# Tuning a minibinder against a cyanobacterial RES domain protein

The target is a RES domain-containing protein from Cyanophyceae, possibly a single domain of it: MRIWRITATKHIDTVFSGVGGLYASGRWHPQGYKISYTSESLALASLEVFVHSETTDIPLACVSAIIPDRTPILEVTDLPVNWQDVSAYPALQKIGLNWLKAMKYPVLKVPSAIIPVEYNYLINPEHPDLKLQTEQVLTFQFDSRMWKKINL

The starting design is a 65-residue minibinder with three helices: MTTAEQVHKVAVERLEGMGMEVNNELILEMVKEVLEEYKEEGIKVPNEKSVRQVAFEVMLAASPA

Computed backbone of the complex, before any changes:
């Protein structure tokens, strides 16, 4: 299956390395762990970036890779009722950390907090059974019409 | 005068020192507090937009999900 990640153009060569997780936390990981967040579509990936954007003066790129069809994927199924809220981050980060430390599945399938019927795919870059290779690299820019409502 | 990177770093360190979760929303709220505190102390500060740009780059590198 194809997955997508948007990154700063200067970081394309390390797009799936997960090194950013060493220096910042996310919804599904505490700070100090390599993890790569990918989305099932470029549209979802763009929304995931857009909600954190107020202005983007930096050049962006969108990068695809293929998860092989036989790859073991762990799907998260038992979420707290408040899982979309920031208040749930400690519980969700425990789920992600347990998955990373188990080293059993190279991929964790999680719902998007933005579009809950769609999925993000978390990649353990240190798992021996999956090495993502870049498929496509494209320049990325948000459509200018997306900014109309933000700049009002 | 402080830099945008220094203000962002202080905001992260304060959240960590309080035992709070360090996420982008809490970082941005703490950035506002740090900037206001520095202004009250007479410290020349970067504009808030430049600190928000640093926070975006860190979040983009780590996890925009």
């Amino acid at each position: 299956m194809r997955i997508w990640r948007i990154t700063a153009t200067k970081h394309i060569d390390t797009v799936f390395s997960g090194v950013g997780g060493l220096y910042a936390s996310g919804r599904w990981h505490p700070q100090g762990y390599k993890i790569s967040y990918t989305s099932e579509s470029l549209a979802l990936a763009s929304l995931e970036v857009f909600v954190h954007s107020e202005t983007t003066d930096i050049p962006l790129a969108c990068v695809s890779a293929i998860i092989p069809d036989r790859t073991p994927i762990l799907e998260v199924t038992d979420l707290p009722v408040n899982w979309q809220d920031v208040s749930a981050y400690p519980a969700l980060q425990k789920i992600g950390l347990n998955w990373l430390k188990a080293m059993k599945y190279p991929v964790l399938k999680v719902p998007s907090a933005i579009i809950p019927v769609e999925y993000n795919y978390l990649i353990n870059p240190e798992h021996p059974d999956l090495k993502l290779q870049t498929e496509q690299v494209l320049t990325f820019q948000f459509d200018s019409r997306m900014w109309k409502k933000i700049n009002l | 005068m402080t830099t945008a990177e220094q203000v962002h770093k202080v905001a992260v360190e304060r959240l960590e020192g309080m035992g709070m979760e360090v996420n982008n929303e809490l970082i941005l709220e703490m950035v506002k507090e740090v900037l206001e505190e520095y202004k009250e102390e007479g410290i020349k500060v970067p504009n808030e937009k430049s600190v928000r740009q640093v926070a975006f780059e860190v979040m983009l590198a780590a996890s925009p999900a």

The site combines target strands (R5 to A8, Y37, L60), helical segments (including G20 to Y23, E48, V49 and H52) and loops (including K10, A24 to R27, S53 to T55, D57 and I58). It offers a mix of hydrophobic surface, backbone groups and charges of both signs. Below, target residues are always identified as such, and all others are the binder's.

Nothing here is measured in a lab: both the structures and the effects of mutations are computed predictions.

## 1. N24H and K49H

Together, N24H and K49H are predicted to be helpful. The starting design cannot be placed reliably on the target, whereas this variant can. H24, in helix 2, rests against target H52, and H49, in helix 3, grazes target T55 and D57. Either histidine could be responsible, and both are kept in what becomes the current lead.

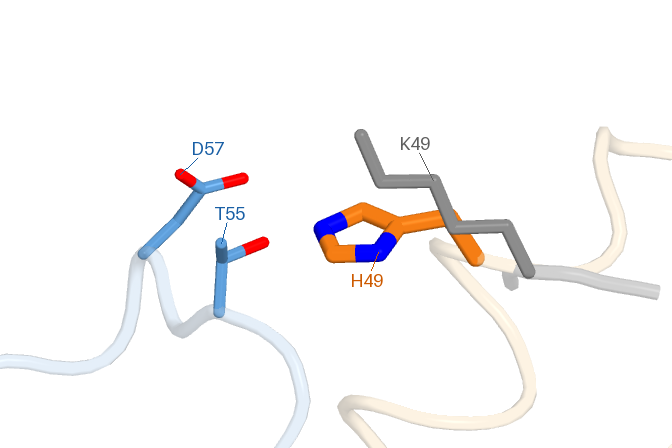
K49H beside target T55 and D57, with the old side chain gray, the new one orange and target residues blue. The close-ups each come from a single predicted structure, whose polar contacts are dashed; the discussion ignores those that don't recur across predictions.

## 2. S50A and A61G

The helix 3 mutations S50A and A61G are predicted to be very helpful. Position 50 has no lasting contact either way, while position 61 trades a backbone hydrogen bond to target R5 for a light touch on target G20. The binder shifts, giving up hydrogen bonds to target Q31 and S25, and R14 gains a salt bridge with target E54 and a hydrogen bond to the backbone of target H52. Removing a methyl group at 61 may permit this new seating, though S50A could contribute. Both carry forward.

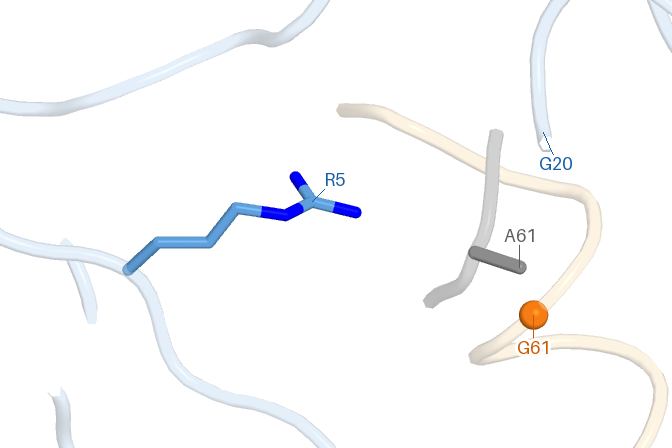
A61G with target R5 and G20.

## 3. R14K, K39E and M59H

Combining R14K, K39E and M59H is predicted to be very harmful. In helix 1, K14 loses the arginine's hold on target H52 and E54. H59, in helix 3, sits more closely against target H52 than methionine does, but the pose moves and E21 loses its backbone hydrogen bonds with target S25. Position 39, in helix 2, has no stable contact before or after. No single mutation can be blamed, and the current lead stands.

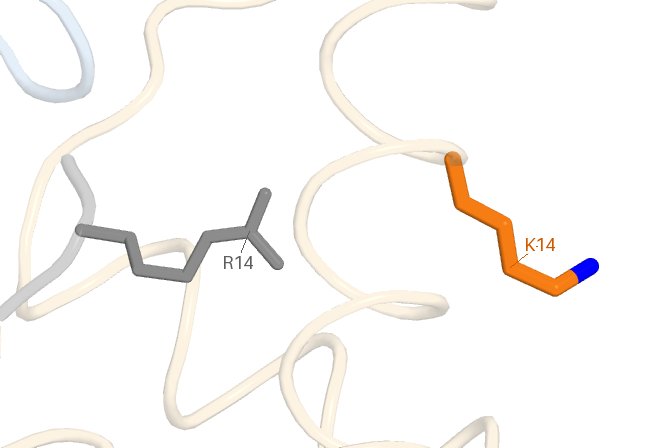
R14K, with the old binder laid onto the new pose and no target residue near enough to draw.

## 4. V10A and H49E

The variant with V10A and H49E is predicted to be strongly harmful. Position 10, in helix 1, stays out of the interface. H49 in the current lead hydrogen-bonds to target D57, whereas E49 only brushes target T55, and in the shifted pose R14 lets go of target H52 and E54. Repulsion between glutamate and aspartate is a plausible cause, although V10A might also loosen the binder's own packing.

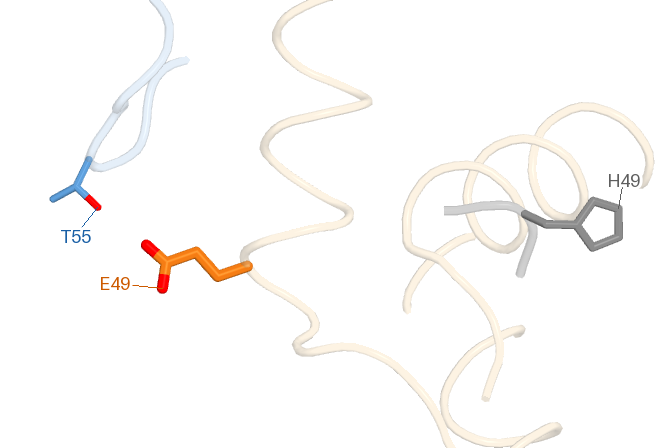
H49E near target T55, with the old binder laid onto the new pose.

## 5. H49E and M59H

Pairing H49E with M59H is predicted to be very harmful too. H59 leans on target H52, but the hydrogen bond to target D57 disappears, the binder moves, and R14 again loses its partners. Similar damage with a different companion mutation points toward the acid at 49. Neither change is kept.

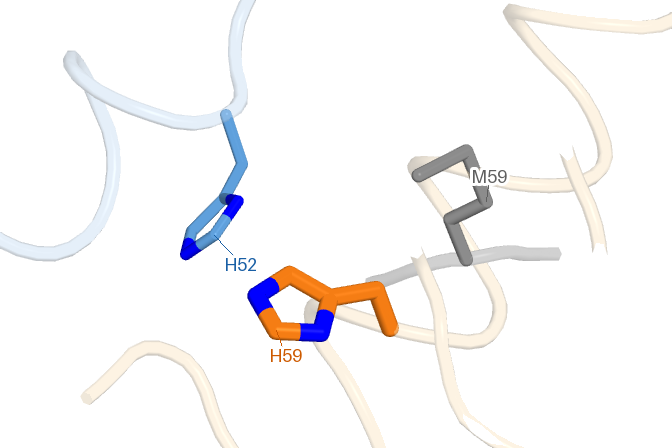
M59H beside target H52.

## 6. Q53E, F56Y and E57L

Changing helix 3 with Q53E, F56Y and E57L is predicted to be severely harmful, and no reliable pose remains. In the current lead, Q53 hydrogen-bonds to target T56 and the backbone of target T55 and D57, F56 lies against target S53 and T56, and E57 meets target H11 and I58. Glutamate lacks glutamine's hydrogen bond donor, which may matter, but three contacting residues change at once.

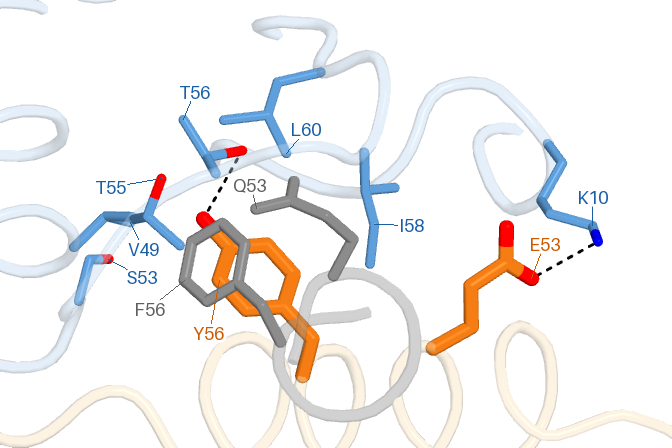
F56Y and Q53E among target K10, V49, S53, T55, T56, I58 and L60.

## 7. V22E, N23F and A62Y

V22E, N23F and A62Y are predicted to be very harmful as a set, leaving the binder's placement uncertain. Beforehand, the loop residue V22 skims target Y23, A24 and Q31, N23 pairs backbone to backbone with target Y23, and A62 in helix 3 touches that same tyrosine. Two new aromatic rings may overcrowd this patch, though there is no dependable structure to check.

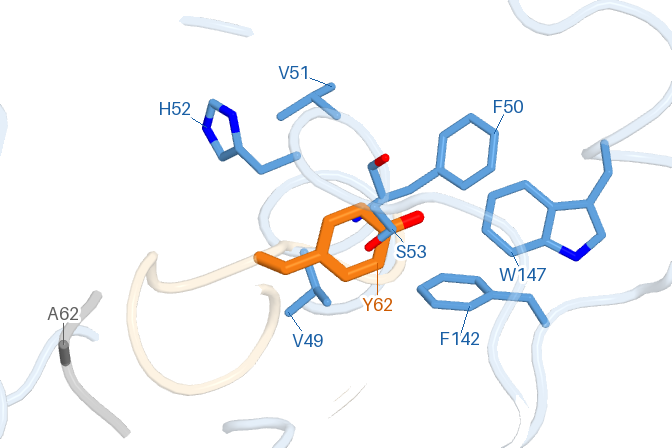
A62Y, with the variant laid onto the earlier design's pose, near target V49 to S53, F142 and W147.

## 8. E41K and F56L

E41K with F56L is predicted to be harmless, with essentially no net change. Position 41, in helix 2, loses its salt bridge to target K10, but E37 and E57 pick up that lysine, which probably compensates. L56 rests on target E54, where the phenylalanine rests on target S53 and T56. A smaller hydrophobe thus seems tolerable in this pose, but the current lead is retained.

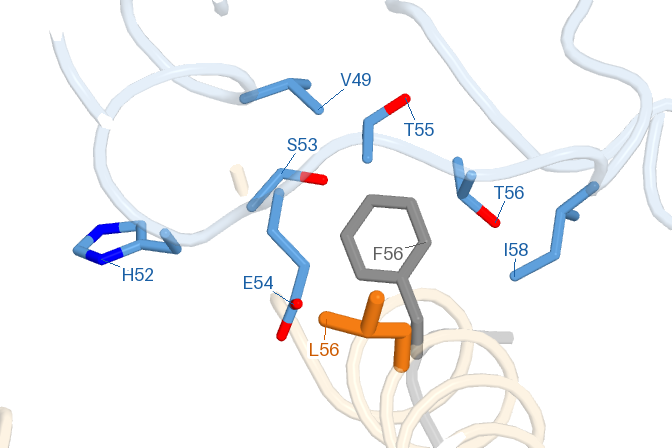
F56L with target V49, H52 to T56 and I58.

## 9. M20P and F56Y

Introducing M20P and F56Y is predicted to be highly harmful, and the complex is no longer well defined. M20 makes only glancing contact with target S25 and G26, but proline could distort its loop, which pairs with the target backbone. Tyrosine adds a hydroxyl at 56 that needs room and a polar partner. Either could account for the loss.

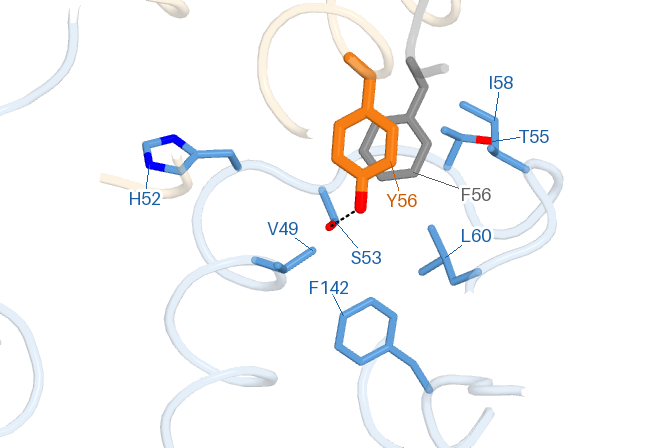
F56Y with target V49, H52, S53, T55, I58, L60 and F142.

## 10. R14K, P46D and M59H

The combination of R14K, P46D and M59H is predicted to be helpful. K14 keeps the salt bridge to target E54, and H59 both packs against target H52 and hydrogen-bonds to it. As the binder resettles, F56 reaches target V49, N23 packs against target Y23, and E37 replaces E41 at target K10, while Q53 loses contacts with target T55 and T56.

Variant 3 shares two of these mutations, so the opposite outcomes trace to having P46D instead of K39E. Neither position has a steady partner on the target, so direct contacts do not explain the difference. All three mutations enter the current lead.

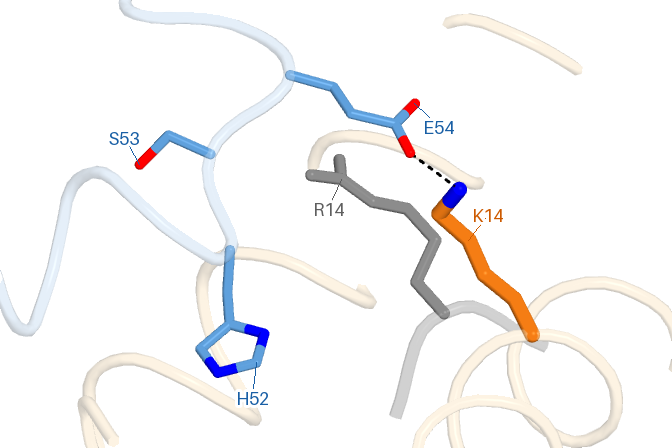
R14K beside target H52, S53 and E54.

## 11. H59M and G61A

The two reversions H59M and G61A are predicted to be very harmful, with no trustworthy pose left. Methionine cannot reproduce the hydrogen bond from H59 to target H52. The backbone of G61 now bonds to target R5, and an added methyl group may obstruct that approach. Alanine makes such a bond in variant 1, however, so any crowding would depend on the surrounding design.

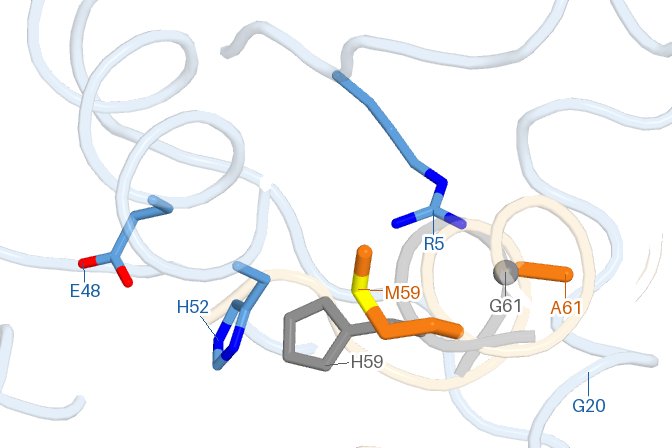
G61A and H59M with target R5, G20, E48 and H52.

## 12. L26E and H59M

L26E plus H59M is predicted to be harmful. L26, in helix 2, covers target L22 and Y23, while glutamate keeps only the tyrosine and probably suits this hydrophobic patch less well. M59 still touches target H52, without the hydrogen bond. Elsewhere, F56 leaves target V49 and L60, and E41 and Q53 recover earlier contacts. The current lead is unchanged.

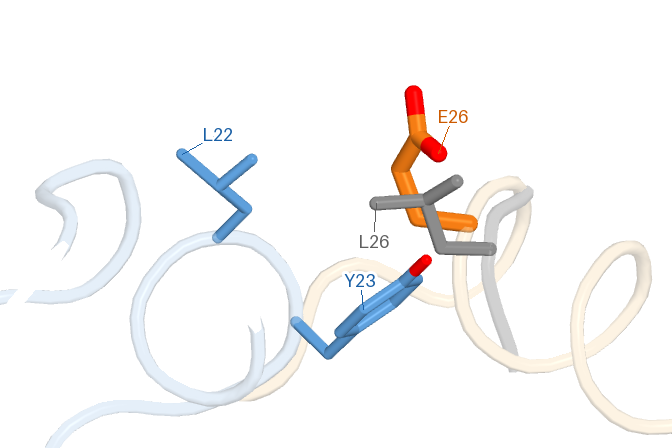
L26E against target L22 and Y23.

## 13. M30Q and H59M

Making M30Q alongside H59M is likewise predicted to be harmful. Q30, in helix 2, stays against target Y23 and even adds a hydrogen bond to it. Yet the bond from position 59 to target H52 is gone, and F56 again withdraws from target V49 and L60. The repeated pattern suggests that H59 helps seat helix 3, although M30Q may have its own cost.

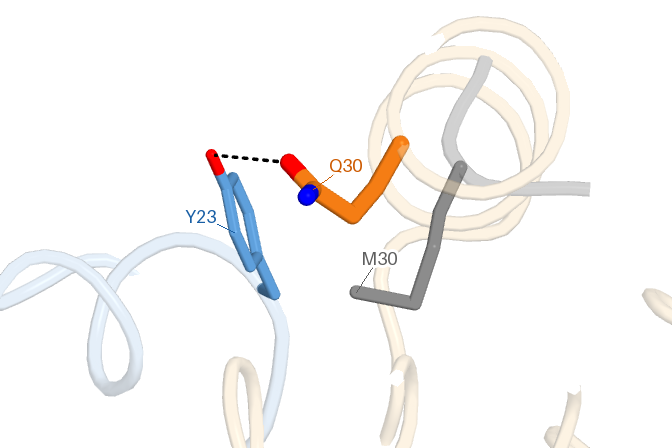
M30Q against target Y23.

## 14. K9E, H59M and G61A

Taken together, K9E, H59M and G61A are predicted to be severely harmful. The binder finds no convincing position on the target. K9, in helix 1, has no stable contact to lose, and the other two mutations already produce this result in variant 11. The charge reversal evidently does not rescue them.

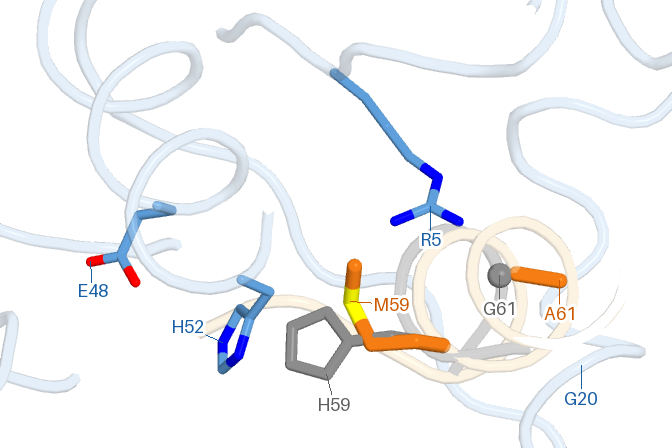
G61A and H59M near target R5, G20, E48 and H52.

## 15. A62H and S63V

At the end of helix 3, A62H and S63V are predicted to be very harmful, and the pose becomes unreliable. In the current lead, A62 sits against target A24 and S63 against target Y37. An imidazole and a branched side chain may simply be too large here. That fits variant 7, which also enlarges position 62, though neither isolates it.

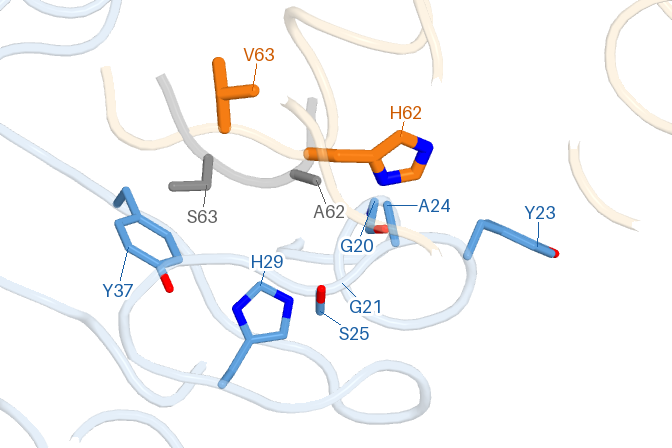
A62H and S63V among target G20, G21, Y23 to S25, H29 and Y37.

## 16. H49E and H59M

H49E combined with H59M is predicted to be strongly harmful. H49 now only grazes target D57, but glutamate puts a negative charge close to that aspartate. M59 lacks the hydrogen bond to target H52, and contacts with target K10, L22 and Y23 are lost elsewhere. The damage exceeds that in variants 12 and 13, consistent with repulsion adding to the cost of methionine.

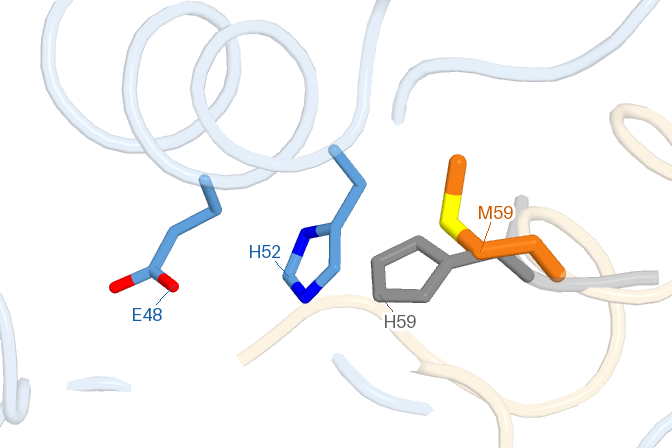
H59M beside target E48 and H52.

## 17. H59Q and A65V

H59Q and A65V are predicted to be harmless, leaving the variant about level with the current lead. Glutamine preserves both the packing and the hydrogen bond with target H52, suggesting that a polar group matters more here than a ring. At the C terminus, V65 still meets target E48 but loses target I114 and the backbone bond to target R27. Neither mutation is carried forward.

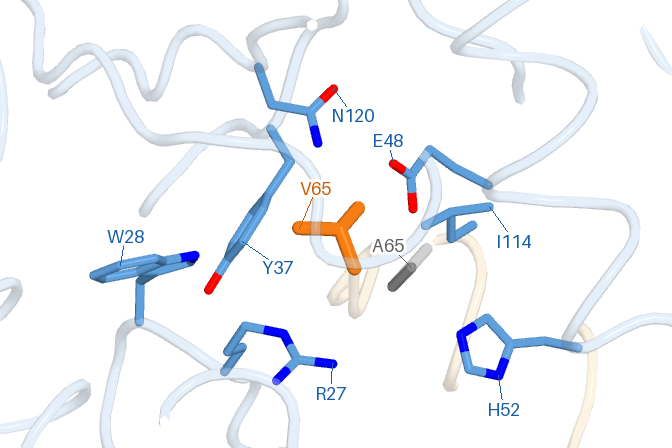
A65V with target R27, W28, Y37, E48, H52, I114 and N120.

## 18. M20P and F56Y

On the current lead, M20P and F56Y are predicted to be very harmful, as they are in variant 9. This time a pose survives. Y56 hydrogen-bonds to target S53 and exchanges target L60 for target T56, while E57 comes off target I58 and P20 just brushes target S25. The hydroxyl may draw the ring out of its hydrophobic seat, or proline may strain the loop, but these modest contact changes do not fully explain so large a loss.

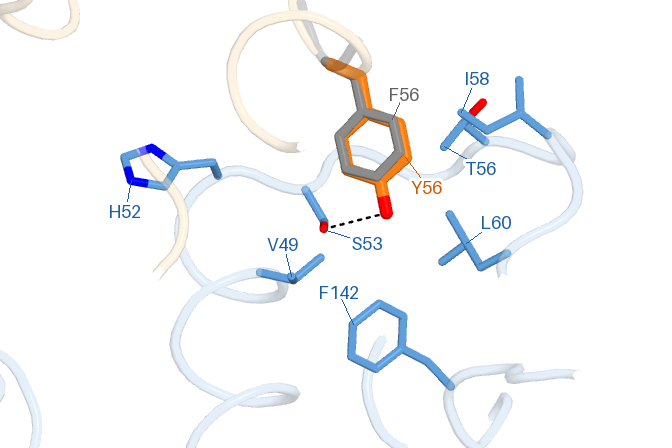
F56Y among target V49, H52, S53, T56, I58, L60 and F142.

## The resulting design and what the target asks of a binder

The best design is variant 10, which carries R14K, N24H, P46D, K49H, S50A, M59H and A61G. It is predicted to be far better than the start, with a confidently modelled interface.

Its sequence is: MTTAEQVHKVAVEKLEGMGMEVNHELILEMVKEVLEEYKEEGIKVDNEHAVRQVAFEVHLGASPA

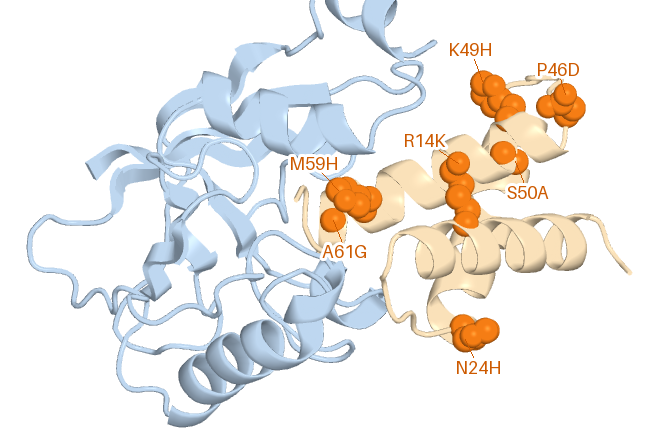
The whole final complex, with the target pale blue, the binder pale orange and side chains that differ from the start as orange spheres.

The predictions favor an interface built around helix 3 and its tail. F56 lies on target V49, S53, I58 and L60, while the binder's L60 covers target I6 to A8 and bonds through its backbone to target R5. Position 59 does best with histidine or glutamine, which can hydrogen-bond to target H52. Small residues appear preferable at 61 to 63, leading into P64 and A65 against target E48.

Alongside this, the models favor backbone pairing of E21 and N23 with target S25 and Y23, and hydrophobic side chains at 26, 27 and 30 around that tyrosine. M18 adds packing on target H52. A basic residue at 14 meets target E54, and acids at 37 and 57 meet target K10.

The predictions disfavor an acid at 49 near target D57, methionine in place of H59, extra bulk at 61 to 63, and proline at 20 combined with tyrosine at 56. Because every variant changes more than one residue, these preferences are inferences, firmest where the same pattern recurs with different companion mutations.